Engineer: The target is the DinB-like domain-containing protein from Spirosoma rhododendri: MDPLRHPIGTWQPQESYTLADIKQLVDQIRTLPDVYALVLADATPNDLQKQYRPGSWTVRQLIHHVADIHMLHFMRLKNALVNPGTPGILVDMDGWAALNEAQNAPVTDSLTMLKGIHQRIAFLAGSLQPEDLAVSYYHPIRQRDLTIPQALSMTVWHGEHHLAHIRLAMQSA

The starting nanobody, numbered sequentially, is: EVQLVESGGGLVQAGGSLRLSCVASGITISNHILAWYRQPPGNERDWVATIIDDRTFYADSVKGRFTVSRDNAKNTLYLQMNSLEPEDTATYYCWDLNKEIWGQGTLVTVSS

Structure prediction before any mutation:
């Protein structure tokens, strides 16, 4: 077990979610980009190159990764609602993080992107009807179906998971 | 010397409550990421809870029953454990993620 790799544990979805549970997830999704912006507000260029452990992605790579993956999460949600049961889109995350863009682009670009994506996710999720809660898609890497609420919980967990990594990296010498 | 010292463990009946403390010395923990882990007899250490600033995270097995908190003035991390069950029997450790240090642990035994 490596506490630095999983500072808030692994993703643990519920078997079922009430509409109240979903409202709470939506509130978390809506606020998370502002927390990222606050944490990175005073980051220096040197801070952006820090890592939370040797060999990990840098702070800069982490924020670009979060924005990219949450864009993908949004597309998976829309596809699931329109074409239930299809496999979720996959990407080469390590390959993306190795691109010059991921290593050098301004973090403000991804903070802006994350805010917009999360607003769109929150609107979509806030308009769900009870029958939508059982809609699912197949996640090939996790080798399981994810319902819409489970996918929302994964977005929240993933955002909090990497926020913890960024905080650890920013507090390192 | 930098150390974390847990206390508050003991024997309690199922349904009972305990409050664990973890006092830090030699470091200030107010802006650190802090966690509780537990090691059931004969098993590996399992994650229990993490606190980051004002945000808290819990393993499913303890959600709704356990509350992690800290008192920066006392340089202390707490774990309030309610509705205890025999499956909660373990040695509980505090962990400072920033310094990568463990406490020595405090034993909690929940009897049926």
């Amino acid at each position: 077990m490596d506490p630095l790799r999983h500072p808030i544990g692994t993703w643990q979805p519920q078997e079922s979610y009430t509409l109240a549970d979903i409202k709470q997830l939506v509130d978390q999704i809506r606020t998370l980009p502002d927390v990222y912006a606050l944490v990175l507000a005073d980051a220096t260029p040197n801070d952006l190159q820090k890592q939370y452990r040797p060999g990990s992605w840098t702070v800069r790579q982490l924020i670009h990764h979060v924005a990219d993956i949450h864009m993908l999460h949004f597309m998976r949600l829309k596809n699931a609602l329109v074409n239930p049961g299809t496999p979720g889109i996959l990407v080469d995350m390590d390959g993306w993080a190795a691109l010059n863009e991921a290593q050098n682009a301004p973090v403000t670009d991804s903070l802006t992107m994350l805010k917009g994506i999360h607003q769109r996710i929150a609107f979509l999720a806030g308009s769900l009807q009870p029958e939508d809660l059982a809609v699912s898609y197949y996640h090939p890497i996790r080798q399981r179906d994810l319902t819409i609420p489970q996918a929302l919980s994964m977005t929240v967990w993933h955002g909090e998971h990497h926020l913890a990594h960024i905080r650890l990296a920013m507090q390192s010498a | 010397e930098v150390q974390l010292v847990e206390s508050g463990g003991g024997l309690v009946q199922a349904g009972g409550s305990l409050r664990l403390s973890c006092v830090a010395s030699g470091i200030t923990i107010s802006n650190h990421i802090l966690a509780w882990y537990r090691q059931p007899p004969g098993n590996e250490r399992d994650w229990v809870a993490t606190i980051i600033d004002d945000r808290t995270f819990y393993a499913d097995s303890v959600k709704g029953r356990f509350t992690v908190s800290r008192d920066n003035a006392k340089n202390t991390l707490y774990l309030q454990m309610n509705s205890l069950e025999p499956e909660d029997t373990a040695t509980y450790y505090c962990w400072d993620l920033n310094k990568e240090i463990w406490g020595q642990g405090t034993l909690v035994t929940v009897s049926s």

Analyst: All structures and binding effects here are computed predictions, not laboratory measurements.

Engineer: Take tyrosine in place of Arg55 and serine in place of Ala59 in CDR2, with threonine in place of both Leu97 and Asn98 in CDR3. Does that raise, lower or preserve binding?

Analyst: It preserves predicted binding, so the starting design remains the incumbent. Position 55 loses its salt bridge to the target's Glu160, and Thr97 keeps target Leu168 but loses Pro7. Thr98 retains the hydrogen bond to target Gln171 and adds packing there, perhaps offsetting those losses.

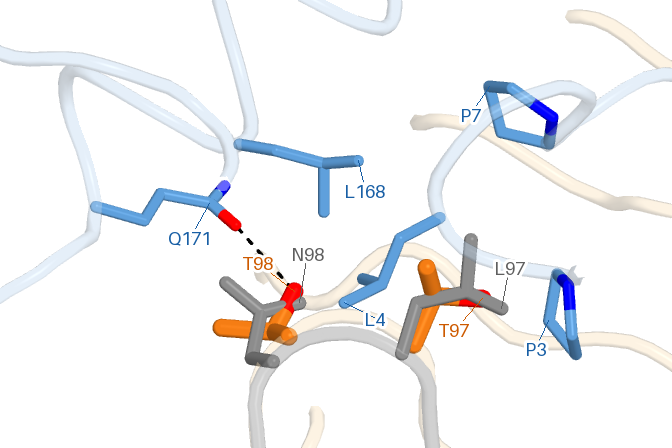
Threonines at 97 and 98 near target Pro7, Leu168 and Gln171, with old side chains gray, new ones orange and target residues blue. Throughout, dashed lines are the polar contacts of just the one model drawn; the text follows the consensus of the predictions, so the two can differ.

Engineer: Will the target be bound less tightly with valine in place of Ile52, in CDR2?

Analyst: Yes, less tightly, the predictions say. Isoleucine rests against the target's Ala164, whereas valine, a carbon shorter, only grazes it. The position seems to need that reach.

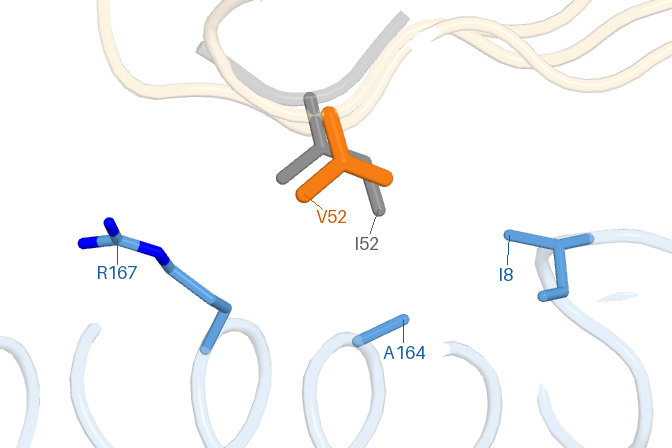
Valine in place of Ile52, with target Ile8, Ala164 and Arg167.

Engineer: I need a binder at least as good as the incumbent. Does threonine in place of CDR1's Ile33, with arginine in place of Asp53, aspartate in place of Ala59 and serine in place of Asn98, clear that bar?

Analyst: No, it is predicted to fall short, and it binds in a different pose. Position 33 leaves the target's Ala164 and Leu168, and Ser98 trades the Gln171 hydrogen bond for contact with target Ser172 and Ala173. Reversing the charge at CDR2 position 53 removes a salt bridge to target Arg167. Any of these could contribute.

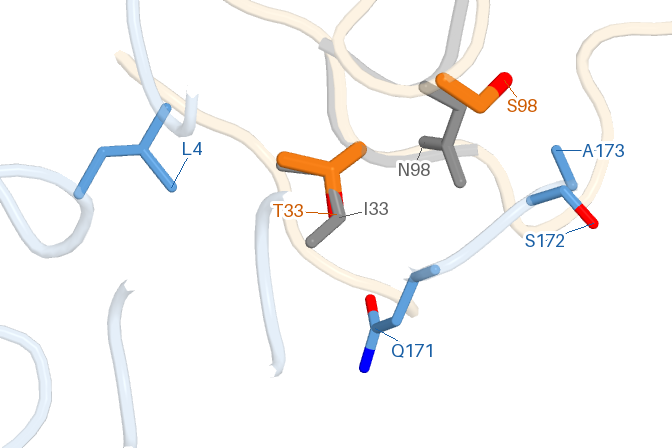
Serine at 98 and threonine at 33 with target Leu4, Gln171, Ser172 and Ala173, the old binder laid onto the new pose.

Engineer: Does binding improve with serine in place of Arg55, leucine in place of Ala59 and aspartate in place of Asn98?

Analyst: No, modelled binding declines. The salt bridge to target Glu160 and the hydrogen bond to Gln171 both disappear. The first variant tolerated losing that bridge, so losing both may be the trouble, though neither is isolated.

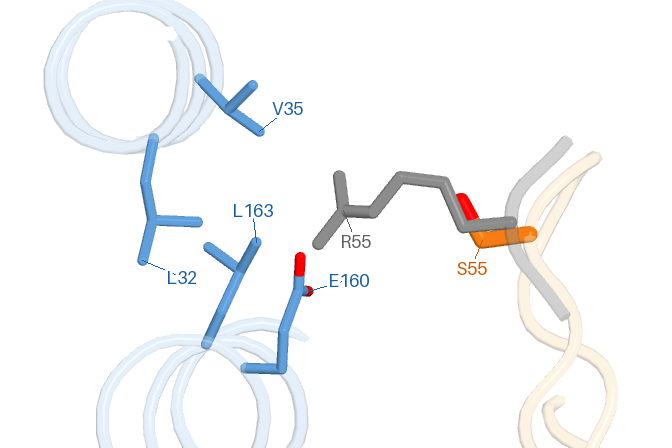
Serine in place of Arg55, with target Leu32, Val35, Glu160 and Leu163.

Engineer: Does the variant with leucine in place of Ile52 bind less well than the incumbent?

Analyst: No, it is expected to bind about as well, and Ile52 stays. Leucine keeps the contact with target Ala164 and also lies against Arg167. An equally large nonpolar side chain apparently serves here.

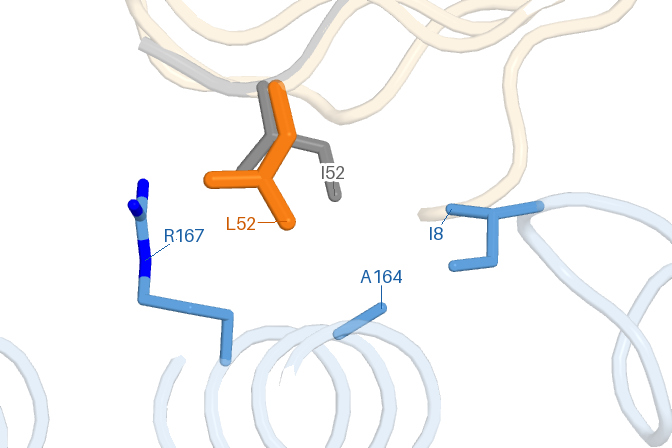
Leucine in place of Ile52, with target Ile8, Ala164 and Arg167.

Engineer: Does arginine in place of Ile33 raise, lower or preserve binding?

Analyst: It lowers predicted binding sharply, leaving no reliable pose. Isoleucine covers the target's Ala164 and Leu168, a nonpolar helix surface. A long, positive side chain probably suits that poorly, especially with target Arg167 nearby.

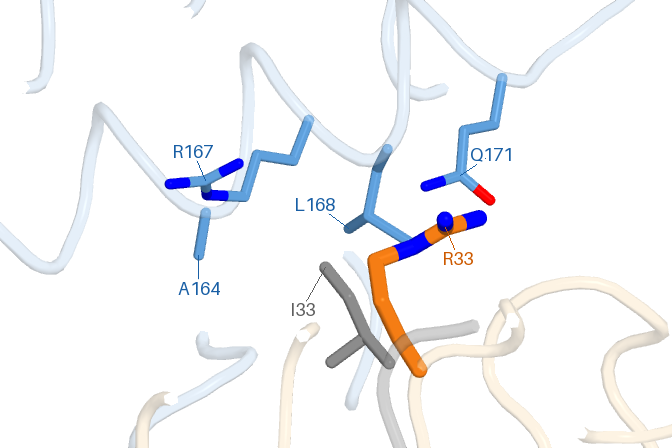
Arginine in place of Ile33, with target Ala164, Arg167, Leu168 and Gln171.

Engineer: Will the target be bound less tightly with phenylalanine in place of Leu97?

Analyst: No, more tightly in the prediction, and this becomes the incumbent. Leucine touches the target's Pro7 and Leu168; the ring keeps both and extends to Pro3 and Leu4. It likely fills this hydrophobic patch more completely.

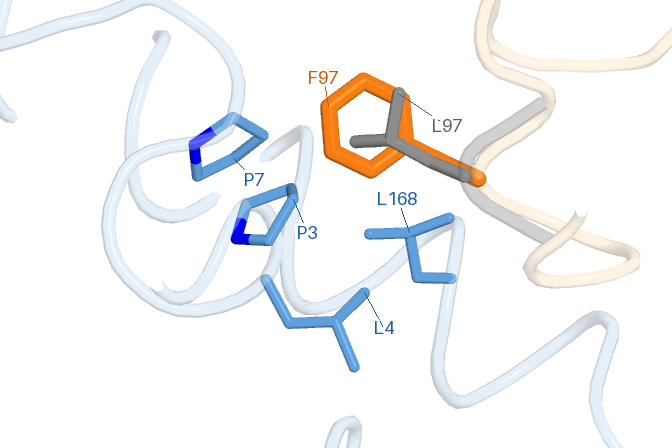
Phenylalanine in place of Leu97, with target Pro3, Leu4, Pro7 and Leu168.

Engineer: Does asparagine in place of CDR1's His32, with leucine in place of Ile52 and arginine in place of CDR3's Glu100, at least match the incumbent?

Analyst: Yes, it is predicted to surpass it, and all three carry forward. Where glutamate only brushed target Leu4, Arg100 packs against it and hydrogen-bonds to the backbone of the target's Tyr52. The binder's Asn31 also gains a backbone hydrogen bond to target Arg167. Position 32 makes no lasting contact, and leucine at 52 was neutral earlier, so Arg100 is a plausible but unproven cause.

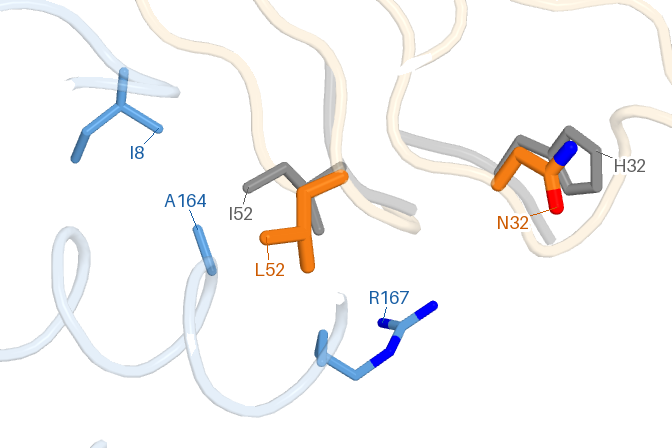
Leucine at 52 and asparagine at 32, with target Ile8, Ala164 and Arg167.

Engineer: Is binding improved by tyrosine in place of Leu52, phenylalanine in place of CDR3's Trp95 and leucine in place of Arg100?

Analyst: No, computed binding declines. The new tyrosine still meets target Ala164, adding Arg167, and Phe95 still meets Pro3. Leu100 keeps target Leu4, but its side chain cannot hydrogen-bond to the target's Tyr52. That is the clearest loss, although the altered rings could also matter.

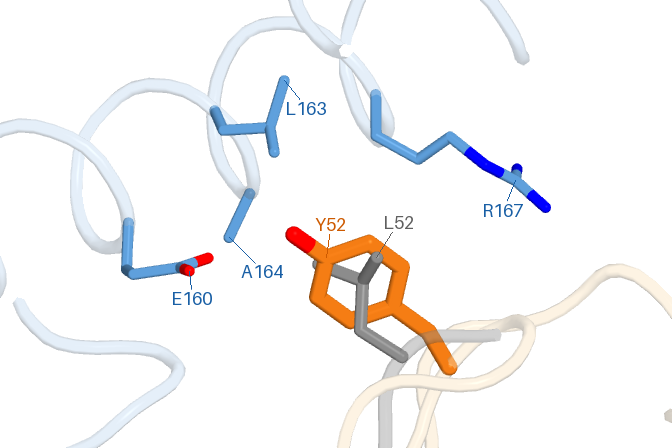
Tyrosine in place of Leu52, with target Glu160, Leu163, Ala164 and Arg167.

Engineer: Does the variant with glutamate in place of Leu52 bind less well?

Analyst: Yes, far less well by prediction, with no dependable pose. Target Arg167 might look like a partner for an acid, but leucine sits on Ala164, where burying a charge is probably costly.

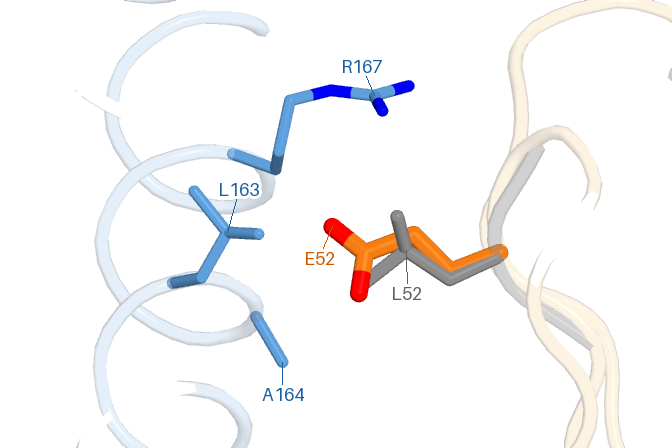
Glutamate in place of Leu52 with target Leu163, Ala164 and Arg167, laid onto the earlier design's pose.

Engineer: Within CDR2, does aspartate in place of Leu52, with isoleucine in place of both Arg55 and Phe57, raise, lower or preserve binding?

Analyst: It greatly lowers predicted binding, and the pose is uncertain. An acid again occupies 52, the arginine that paired with target Glu160 is gone, and so is the ring that lay on target Ile8 and Glu160. The blame cannot be divided.

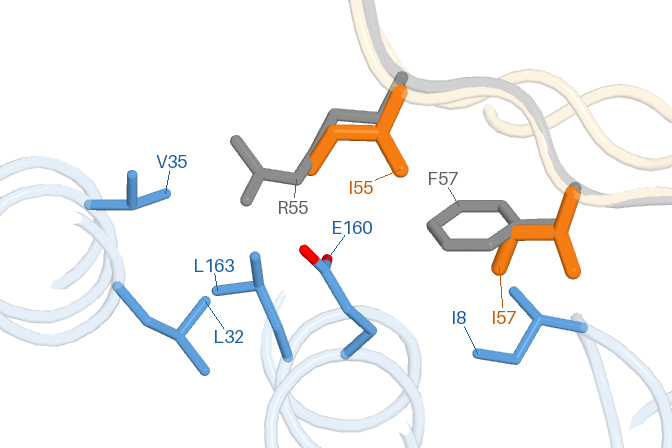
Isoleucines at 55 and 57 with target Ile8, Leu32, Val35, Glu160 and Leu163, laid onto the earlier design's pose.

Engineer: Will binding be weaker with methionine in place of Ile33, valine in place of CDR2's Thr50, aspartate in place of Phe57 and isoleucine in place of Arg100?

Analyst: Yes, it is modelled as much weaker, without a trustworthy pose. Thr50 hydrogen-bonds to the backbone of target Pro7, and valine lacks its hydroxyl. Aspartate at 57 might also repel target Glu160, but the replacements are not separated.

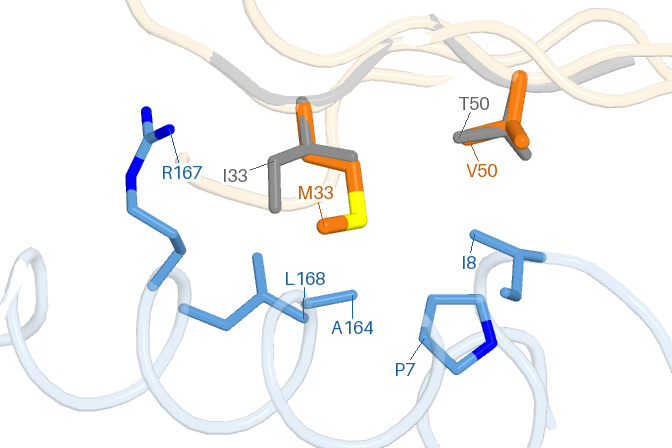
Methionine at 33 and valine at 50 with target Pro7, Ile8, Ala164, Arg167 and Leu168, laid onto the earlier design's pose.

Engineer: Does methionine in place of CDR1's Asn31, with proline in place of Thr50 and leucine in place of both Phe57 and Arg100, at least match the incumbent?

Analyst: No, it is predicted to fall far short, and no convincing pose emerges. The hydrogen-bonding side chains at 50 and 100 go, as does the ring at 57. Proline may also distort the backbone, while the change at 31 could disturb backbone hydrogen bonds to target Arg167 and Gln171.

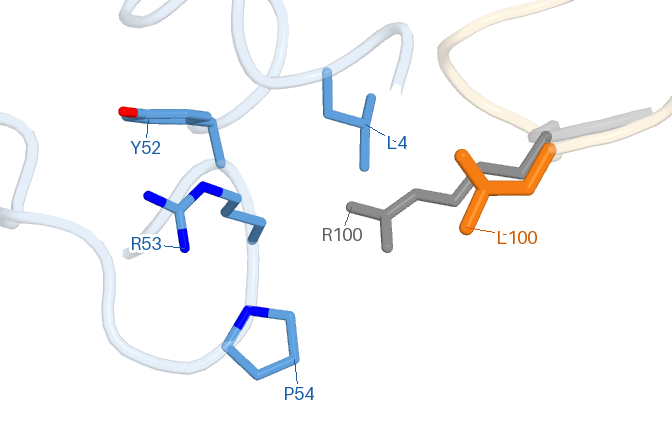
Leucine in place of Arg100 with target Leu4, Tyr52, Arg53 and Pro54, laid onto the earlier design's pose.

Engineer: Does binding improve with glycine in place of Ile33, threonine in place of Asp53, methionine in place of CDR2's Tyr58 and proline in place of Ala59?

Analyst: No, expected binding declines steeply. Glycine has no side chain to cover target Ala164 and Leu168, and Thr53 cannot form the salt bridge to Arg167. The binder's Arg55 now lies near that arginine, probably adding repulsion, and packing on target Ile8 and Gln12 diminishes.

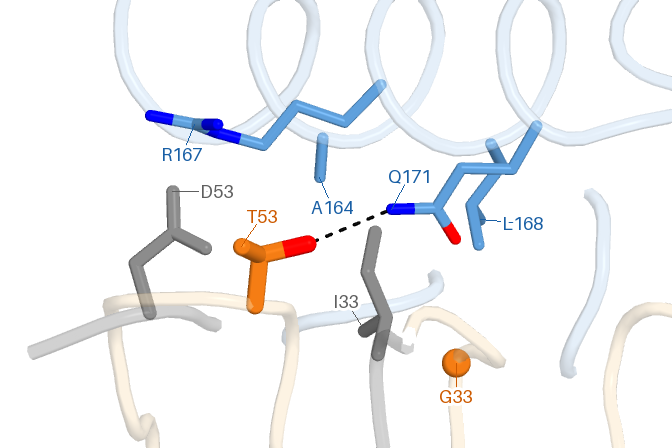
Glycine at 33 and threonine at 53, with target Ala164, Arg167, Leu168 and Gln171.

Engineer: Does the variant with lysine in place of CDR1's Ser30, leucine in place of CDR2's Thr56, histidine in place of Phe57 and alanine in place of CDR3's Lys99 bind less well?

Analyst: No, it is predicted to bind better, and it becomes the incumbent. Histidine keeps a ring against target Ile8 and Glu160, and its polarity may suit the acid. The other replaced positions make no lasting contact. The binder's Leu52 gains packing on target Arg167, and Arg55 on Leu163, but the contacts do not reveal which replacement helps.

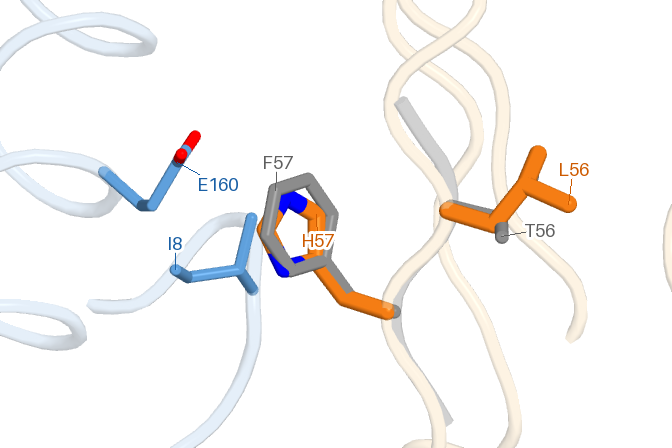
Histidine at 57 and leucine at 56, with target Ile8 and Glu160.

Engineer: Which design is best overall?

Analyst: This one, with a confident modelled interface and far better predicted binding than the start. It carries Lys30, Asn32, Leu52, Leu56, His57, Phe97, Ala99 and Arg100: EVQLVESGGGLVQAGGSLRLSCVASGITIKNNILAWYRQPPGNERDWVATILDDRLHYADSVKGRFTVSRDNAKNTLYLQMNSLEPEDTATYYCWDFNARIWGQGTLVTVSS

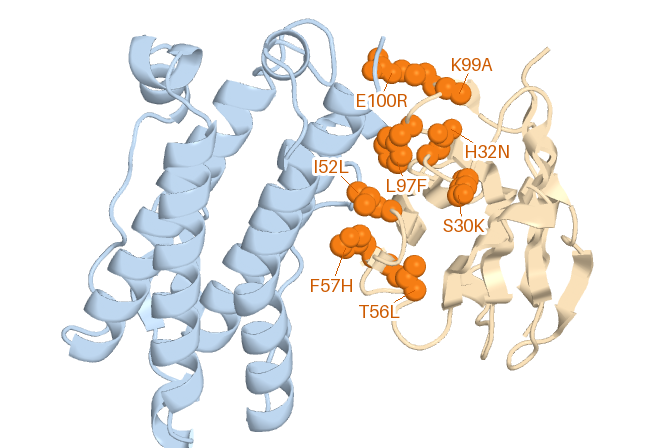
The final complex, target pale blue and binder pale orange, with side chains that differ from the start as orange spheres.

Engineer: What does this target want from a binder?

Analyst: The predictions favor nonpolar cover for the target's N-terminal region and C-terminal helix. On the binder, that means phenylalanine at 97 across target Pro3, Leu4, Pro7 and Leu168, with isoleucine at 33 and leucine or isoleucine at 52 over Ala164. Binder framework residues Tyr37, Arg45, Trp47 and Trp102 also lie against the N-terminal region, though none is varied.

Around that core, with evidence only from combined replacements, they favor Thr50 for the target's Pro7 backbone, Asp53 for Arg167, a ring at 57 for Ile8, a hydrogen-bonding residue at 98 for Gln171 and Arg100 for the Tyr52 backbone. Binder Arg55 pairs with target Glu160 but appears replaceable. The predictions argue against arginine at 33, an acid or a shorter side chain at 52, and removing several polar contacts at once.